# Replacements in a minibinder against a Burkholderiales helix-turn-helix protein

The target is a helix-turn-helix protein from Burkholderiales.

Target sequence: MDNKNTATQQASARQLIADIKAATGLSEAQIAKRLGISQPTVNRIVNGQGDCKTSTWMAITVLHQQVCLRPAPGNH

Starting binder, 79 residues: SLKDEKVERRMRRLLRENPDISDKEFKKEVDKNRASNERIFMRLLAEMGIASESEAKKVIEEDPDGFLPVGRIILASPQ

The two are predicted to dock like this:
Amino acid sequence: MDNKNTATQQASARQLIADIKAATGLSEAQIAKRLGISQPTVNRIVNGQGDCKTSTWMAITVLHQQVCLRPAPGNH
Amino acid sequence: SLKDEKVERRMRRLLRENPDISDKEFKKEVDKNRASNERIFMRLLAEMGIASESEAKKVIEEDPDGFLPVGRIILASPQ
Repeated sequence: MDNKNTATQQASARQLIADIKAATGLSEAQIAKRLGISQPTVNRIVNGQGDCKTSTWMAITVLHQQVCLRPAPGNH
Repeated sequence: SLKDEKVERRMRRLLRENPDISDKEFKKEVDKNRASNERIFMRLLAEMGIASESEAKKVIEEDPDGFLPVGRIILASPQ
């Protein structure tokens, strides 16, 4: 049970992008365009290199929710 | 809250009508109503279960322009 800081965010961001690729078939360039970040940033995340800012991690999480998870509708 | 609702509708219309708007132009539009847009982003992130409003506020304070891609993704979603 290690820390929940940068290393955990890096690992989850890498997995979240892998999930997005599997669900959508998008390239890393197309994912970068959807996220509004550079392709080199996406590539670093996929390869487990460098820090992932919290704002970038949040963008990945939002996109993942939209395309991989189907959150329950708020109208139940 | 009425002011924020009008700003949110305007921003969603902007993205719907201009899906390829540049990040620079998107930032300019956010900055026209910056306080409202920041409140909208904090509330939407909390409603989505991604962050509390206080956590989102901290991220915006630490990285005001880096937060814009999050807002763009959320506002571009159909309602």

All structures and binding changes here are computed predictions, not laboratory measurements.

## p.Val59Ile

Val59, in the binder's fourth helix, rests against the target's Thr54, Ser55 and Met58. Is p.Val59Ile predicted to be deleterious to binding?

Result: Yes, deleterious, so the starting design remains the current lead. Isoleucine keeps the same partners, and binder Leu45 settles against target Met58. These contacts do not explain the decline.

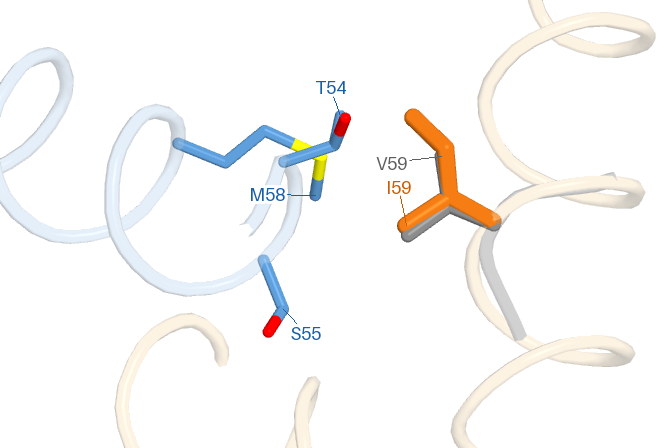
The p.Val59Ile replacement beside target Thr54, Ser55 and Met58, with the old side chain gray, the new one orange and target residues blue. The close-ups each come from a single predicted structure, whose polar contacts are dashed; the text follows the consensus of the predictions, so the two can differ.

## p.Asp23Glu

Asp23, in the binder's second helix, has no steady contact with the target. Would you expect p.Asp23Glu to make the binder stick better?

Result: No, predicted binding stays roughly where it was, and the replacement is not kept. Glutamate only grazes target Gly36. Preserving the charge at such a peripheral position probably changes little.

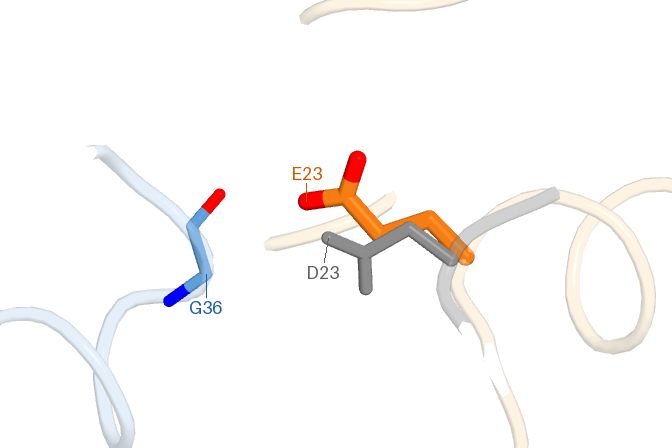
The p.Asp23Glu replacement near target Gly36.

## p.Leu45Ser/p.Val59Ile/p.Ile73Val

Binder Leu45, in the third helix, brushes target Met58 and Val62, while Val59 meets target Thr54, Ser55 and Met58. Ile73, in the binder's fifth helix, lies against target Leu35, Ala59 and Val62 and makes a backbone hydrogen bond to Gln66. If these replacements were the only differences from the current lead, would predicted binding remain the same?

Result: No, it would decrease sharply, and the candidate is dropped. No reliable bound arrangement emerges. Shrinking two hydrophobic side chains may weaken the packing, but p.Val59Ile is unfavorable alone, and the blame cannot be divided.

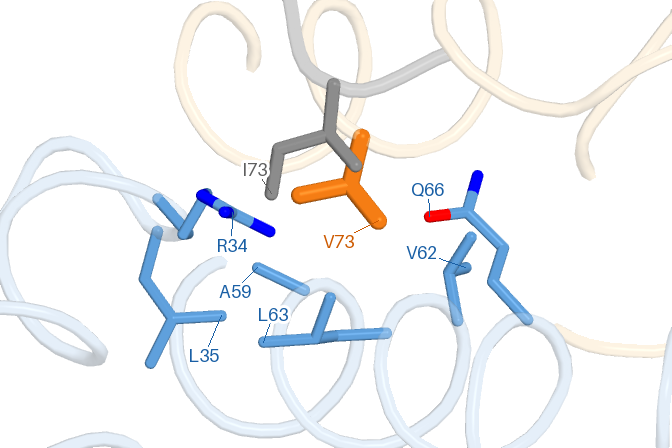
The p.Ile73Val replacement with target Arg34, Leu35, Ala59, Val62, Leu63 and Gln66.

## p.Ser77Gly

Ser77, in a loop near the binder's C-terminus, hydrogen-bonds to target Gln66. Is it correct to say that p.Ser77Gly outperforms the current lead in predicted binding?

Result: Correct; it outperforms it and becomes the current lead. Glycine gives up the hydrogen bond and only skims target Gln66. An exposed hydrogen bond can be worth little, since water offers a substitute, and glycine's flexibility may let the tail settle more comfortably.

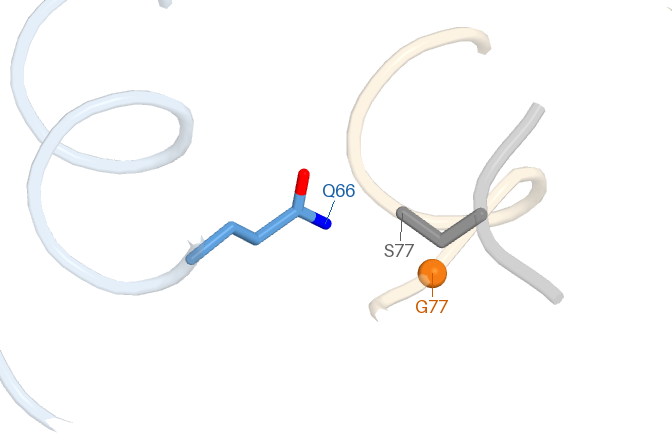
The p.Ser77Gly replacement beside target Gln66.

## p.Ala56Leu

Ala56, in the binder's fourth helix, makes slight contact with target Met58. Does p.Ala56Leu undermine what the current lead does well in the model?

Result: Yes, it undermines predicted binding and is set aside. Leucine presses against target Met58, as binder Ile50 and Phe67 now do, but binder Val59 loses its hold on target Ser55 and Met58. The larger side chain appears to displace useful packing.

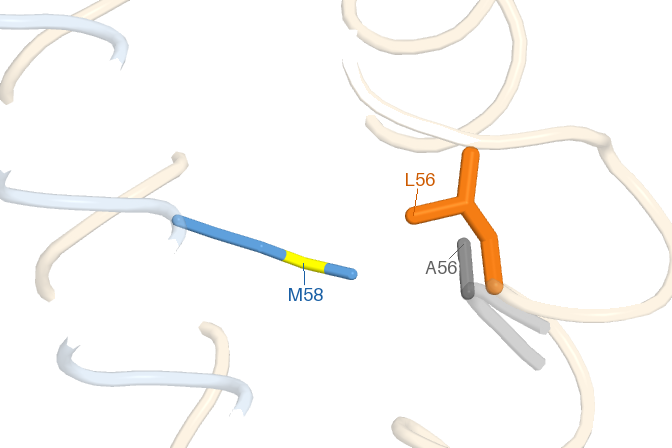
The p.Ala56Leu replacement beside target Met58.

## p.Ile73Gln

Binder Ile73 sits among target Leu35, Ala59 and Val62, with its backbone bonded to Gln66. Is the p.Ile73Gln candidate predicted to bind more tightly than the current lead?

Result: No; predicted binding is much weaker, and isoleucine stays. Glutamine hydrogen-bonds to the backbone of target Arg34 and keeps Leu35 and Gln66, but leaves Ala59 and Val62. Binder Ile50 gains target Met58, while binder Met48 loses its packing with target Gln65. A new polar bond seems poor compensation for uncovering a hydrophobic patch.

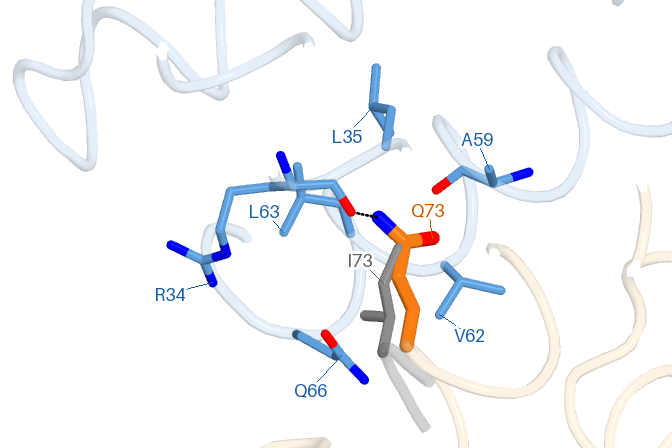
The p.Ile73Gln replacement with target Arg34, Leu35, Ala59, Val62, Leu63 and Gln66.

## p.Leu45Phe

Binder Leu45 lies just within reach of target Met58 and Val62. Is p.Leu45Phe deleterious to modelled binding?

Result: Yes, severely so, and it is discarded. Phenylalanine makes fuller contact with target Met58, so a lack of contact there is not the explanation. The rigid ring may fit poorly among the binder's own helices.

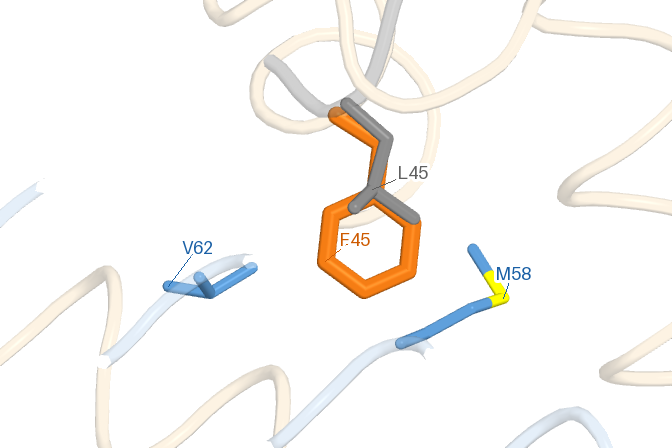
The p.Leu45Phe replacement with target Met58 and Val62.

## p.Gly66Leu

Gly66, in the binder's fifth helix, lightly touches target Ser55. In your view, does p.Gly66Leu make the modelled binder stick better?

Result: No, it makes predicted binding far worse, and glycine stays. Leucine reaches target Lys53 and Ser55, but binder Asp63 loses its hydrogen bond to that serine. The absence of a side chain probably allows a close approach that leucine obstructs.

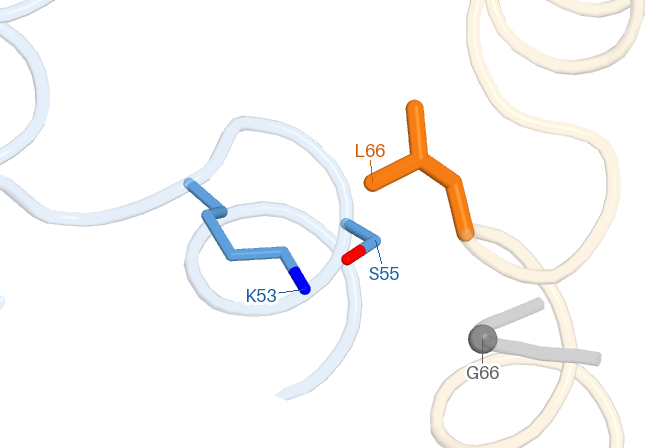
The p.Gly66Leu replacement with target Lys53 and Ser55.

## p.Ala35Lys

Ala35, in the binder's third helix, has no lasting contact with the target. With p.Ala35Lys as the only difference from the current lead, would computed binding remain the same?

Result: Yes, it would remain about the same, and the current lead stands. Lysine also finds no steady partner, although binder Phe67 gains contact with target Met58. The added charge is probably too far from the interface to matter.

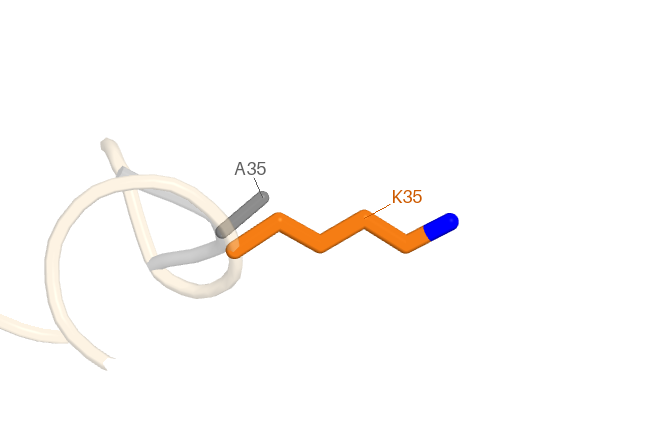
The p.Ala35Lys replacement, with no target residue close enough to be drawn.

## p.Ile73Trp

Binder Ile73 covers target Leu35, Ala59 and Val62 and bonds through its backbone to Gln66. Is it correct to say that p.Ile73Trp outperforms the current lead in predicted binding?

Result: Incorrect; it underperforms by a wide margin and is dropped. The binder can no longer be placed with confidence. Tryptophan is hydrophobic but probably too bulky. Taken with glutamine, this suggests that the site selects for both size and nonpolar character.

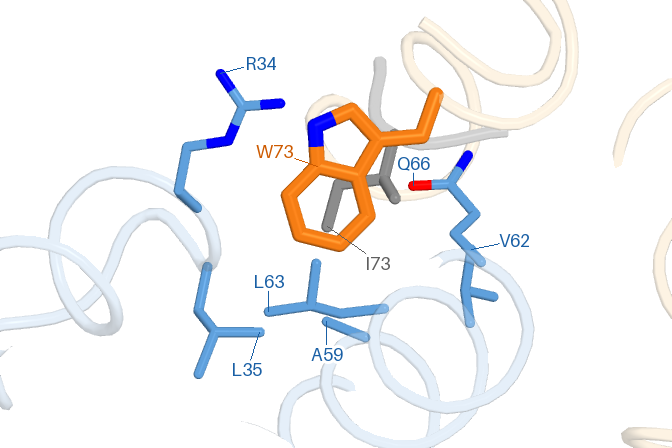
The p.Ile73Trp replacement with target Arg34, Leu35, Ala59, Val62, Leu63 and Gln66.

## p.Ile50Leu

In the current lead, Ile50 reaches from a binder loop to target Trp57, Thr61, Val62 and Gln65. Does p.Ile50Leu undermine that design's predicted binding?

Result: Yes, it undermines it badly and is not kept. Leucine retains only target Thr61. Binder Met48 also loses its packing with target Gln65, and binder Asp63 its hydrogen bond to target Ser55. Since leucine and isoleucine are isomers, shape is the likely cause: branching next to the backbone seems to suit this surface.

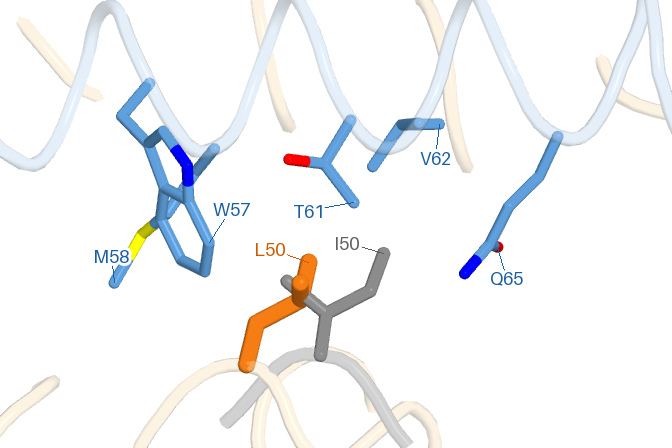
The p.Ile50Leu replacement with target Trp57, Met58, Thr61, Val62 and Gln65.

## p.Leu45Asn/p.Ile50Lys/p.Ala51Leu

Binder Leu45 grazes target Met58 and Val62, and binder Ile50 lies across target Trp57, Thr61, Val62 and Gln65. Its loop neighbor Ala51 just reaches target Met58. Is this candidate expected to bind more tightly than the current lead?

Result: No; predicted binding is far weaker, and the current lead is unchanged. The modelled complex is too uncertain to read contacts from. Putting polar and charged groups beside a largely hydrophobic surface is a plausible cause, as is crowding at binder position 51, but the effects cannot be separated.

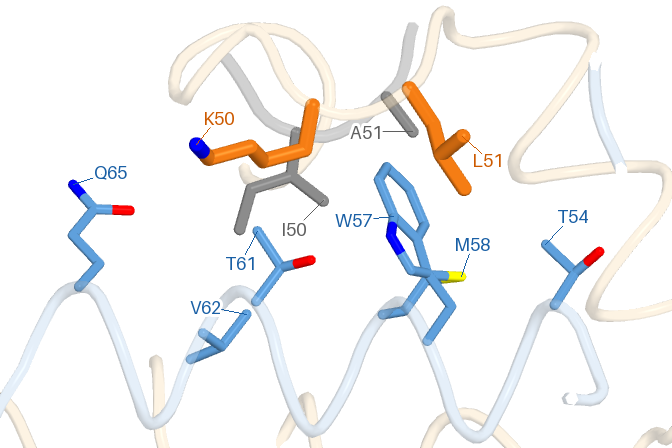
The p.Ile50Lys and p.Ala51Leu replacements with target Thr54, Trp57, Met58, Thr61, Val62 and Gln65.

## p.Ala51Ile

Binder Ala51 has only a glancing contact with target Met58. Is p.Ala51Ile predicted to be deleterious?

Result: Yes, strongly deleterious, so alanine stays. Isoleucine rests against target Trp57 and Met58, and binder Leu45 also closes on that methionine. The added contacts do not account for the loss; perhaps a branched side chain strains the loop that positions binder Ile50.

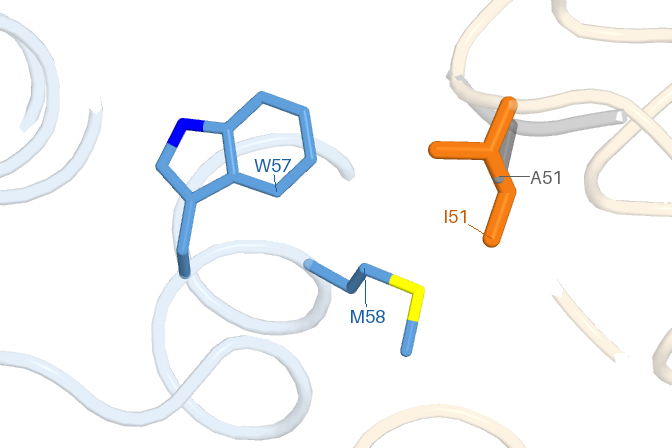
The p.Ala51Ile replacement with target Trp57 and Met58.

## p.Asp63Asn/p.Pro69Leu/p.Ile73Leu

Asp63, in a binder loop, forms a salt bridge with target Lys53 and a hydrogen bond to Ser55. In the binder's fifth helix, Pro69 lies against target Gly36, while Ile73 meets target Leu35, Ala59, Val62 and, through its backbone, Gln66. Would you expect these replacements to make the binder stick better?

Result: Yes, they improve predicted binding, and all three enter the current lead. Asn63 keeps the bond to target Ser55 without the salt bridge, and Leu69 only brushes target Gly36. Leu73 trades target Leu35 for Leu63 while keeping its other partners. Leucine may suit this hydrophobic patch, or removing proline may relax the helix, but no single replacement can be credited.

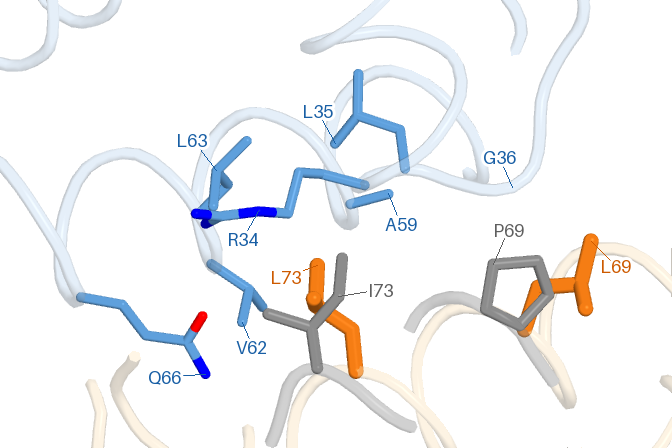
The p.Ile73Leu and p.Pro69Leu replacements with target Arg34, Leu35, Gly36, Ala59, Val62, Leu63 and Gln66.

## p.Leu69Arg

Binder Leu69 makes only faint contact with target Gly36. If p.Leu69Arg were the only difference from the current lead, would predicted binding remain the same?

Result: No, it would increase, and this candidate becomes the current lead. Arginine lies along target Gly36 and hydrogen-bonds to its backbone, while binder Ile50 gains target Met58. A loop glycine leaves its backbone accessible, which probably suits a long hydrogen-bond donor better than leucine.

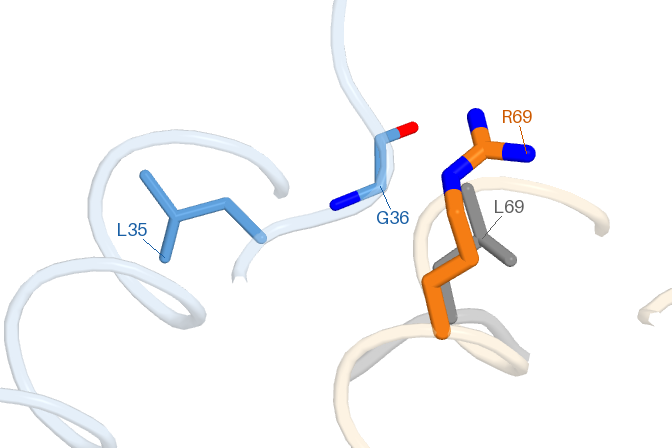
The p.Leu69Arg replacement with target Leu35 and Gly36.

## p.Ile50His

Binder Ile50 now spans target Trp57, Met58, Thr61, Val62 and Gln65. Is it correct to say that p.Ile50His outperforms the current lead in modelled binding?

Result: Incorrect; it falls far short and is set aside. Histidine hydrogen-bonds to target Thr61 and Gln65 and still touches Val62, but abandons Trp57 and Met58. Binder Met48 loses its backbone hydrogen bond to target Gln65. As with leucine, the likely cost is losing isoleucine's broad fit, which the new polar bonds do not repay.

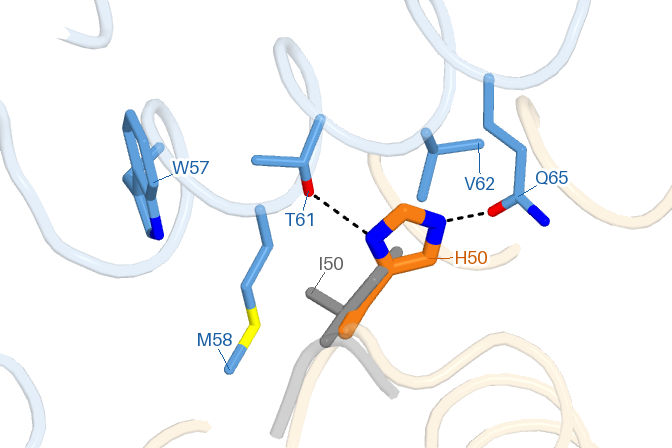
The p.Ile50His replacement with target Trp57, Met58, Thr61, Val62 and Gln65.

## p.Ile50Lys/p.Asn63Met/p.Leu73Phe

Binder Ile50 covers target Trp57, Met58, Thr61, Val62 and Gln65, and binder Asn63 hydrogen-bonds to target Ser55. Binder Leu73 meets target Ala59 and Val62, with a backbone bond to Gln66. Do these replacements undermine the current lead's predicted binding?

Result: Yes, they undermine it greatly, and none is kept. No dependable docking is found. Lysine brings charge to a hydrophobic contact, methionine cannot match asparagine's hydrogen bonding, and phenylalanine adds bulk where tryptophan fares poorly. Any of these could contribute.

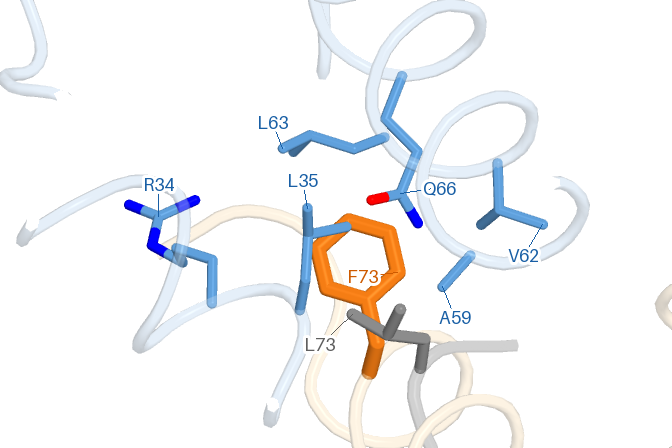
The p.Leu73Phe replacement with target Arg34, Leu35, Ala59, Val62, Leu63 and Gln66.

## The final design and what the target wants

The best design carries p.Asp63Asn/p.Pro69Arg/p.Ile73Leu/p.Ser77Gly. It is predicted to bind far better than the starting design, with a confidently modelled interface.

Final sequence: SLKDEKVERRMRRLLRENPDISDKEFKKEVDKNRASNERIFMRLLAEMGIASESEAKKVIEENPDGFLRVGRLILAGPQ

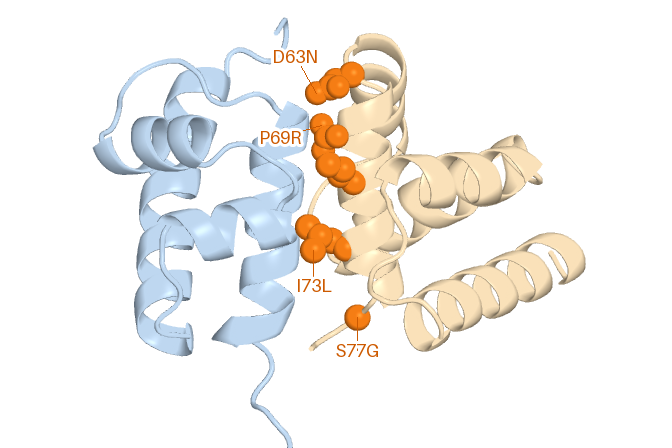
The whole final complex, with the target pale blue, the binder pale orange and side chains that differ from the start as orange spheres.

The predictions favor closely fitted nonpolar side chains along the target helix bearing Trp57, Met58, Ala59, Thr61 and Val62. Binder position 50 prefers isoleucine, with even leucine a poor substitute, and position 59 prefers valine to isoleucine. Position 73 suits a medium aliphatic residue, leucine or isoleucine. Binder Met48, Val70 and Ile74 complete this surface, although none is varied here.

Around the edge, the predictions favor arginine at binder position 69 to reach the backbone of target Gly36, and glycine at 77, next to Pro78, which ends up against target Arg70. Binder position 63 hydrogen-bonds to target Ser55 in every lead, whereas its salt bridge to target Lys53 appears dispensable.

The predictions argue against enlarging binder Leu45, Ala51, Ala56 or Gly66, against tryptophan at 73, and against exchanging nonpolar packing for hydrogen bonds at 50 or 73. On this target, an added contact is often expected to cost more than it brings.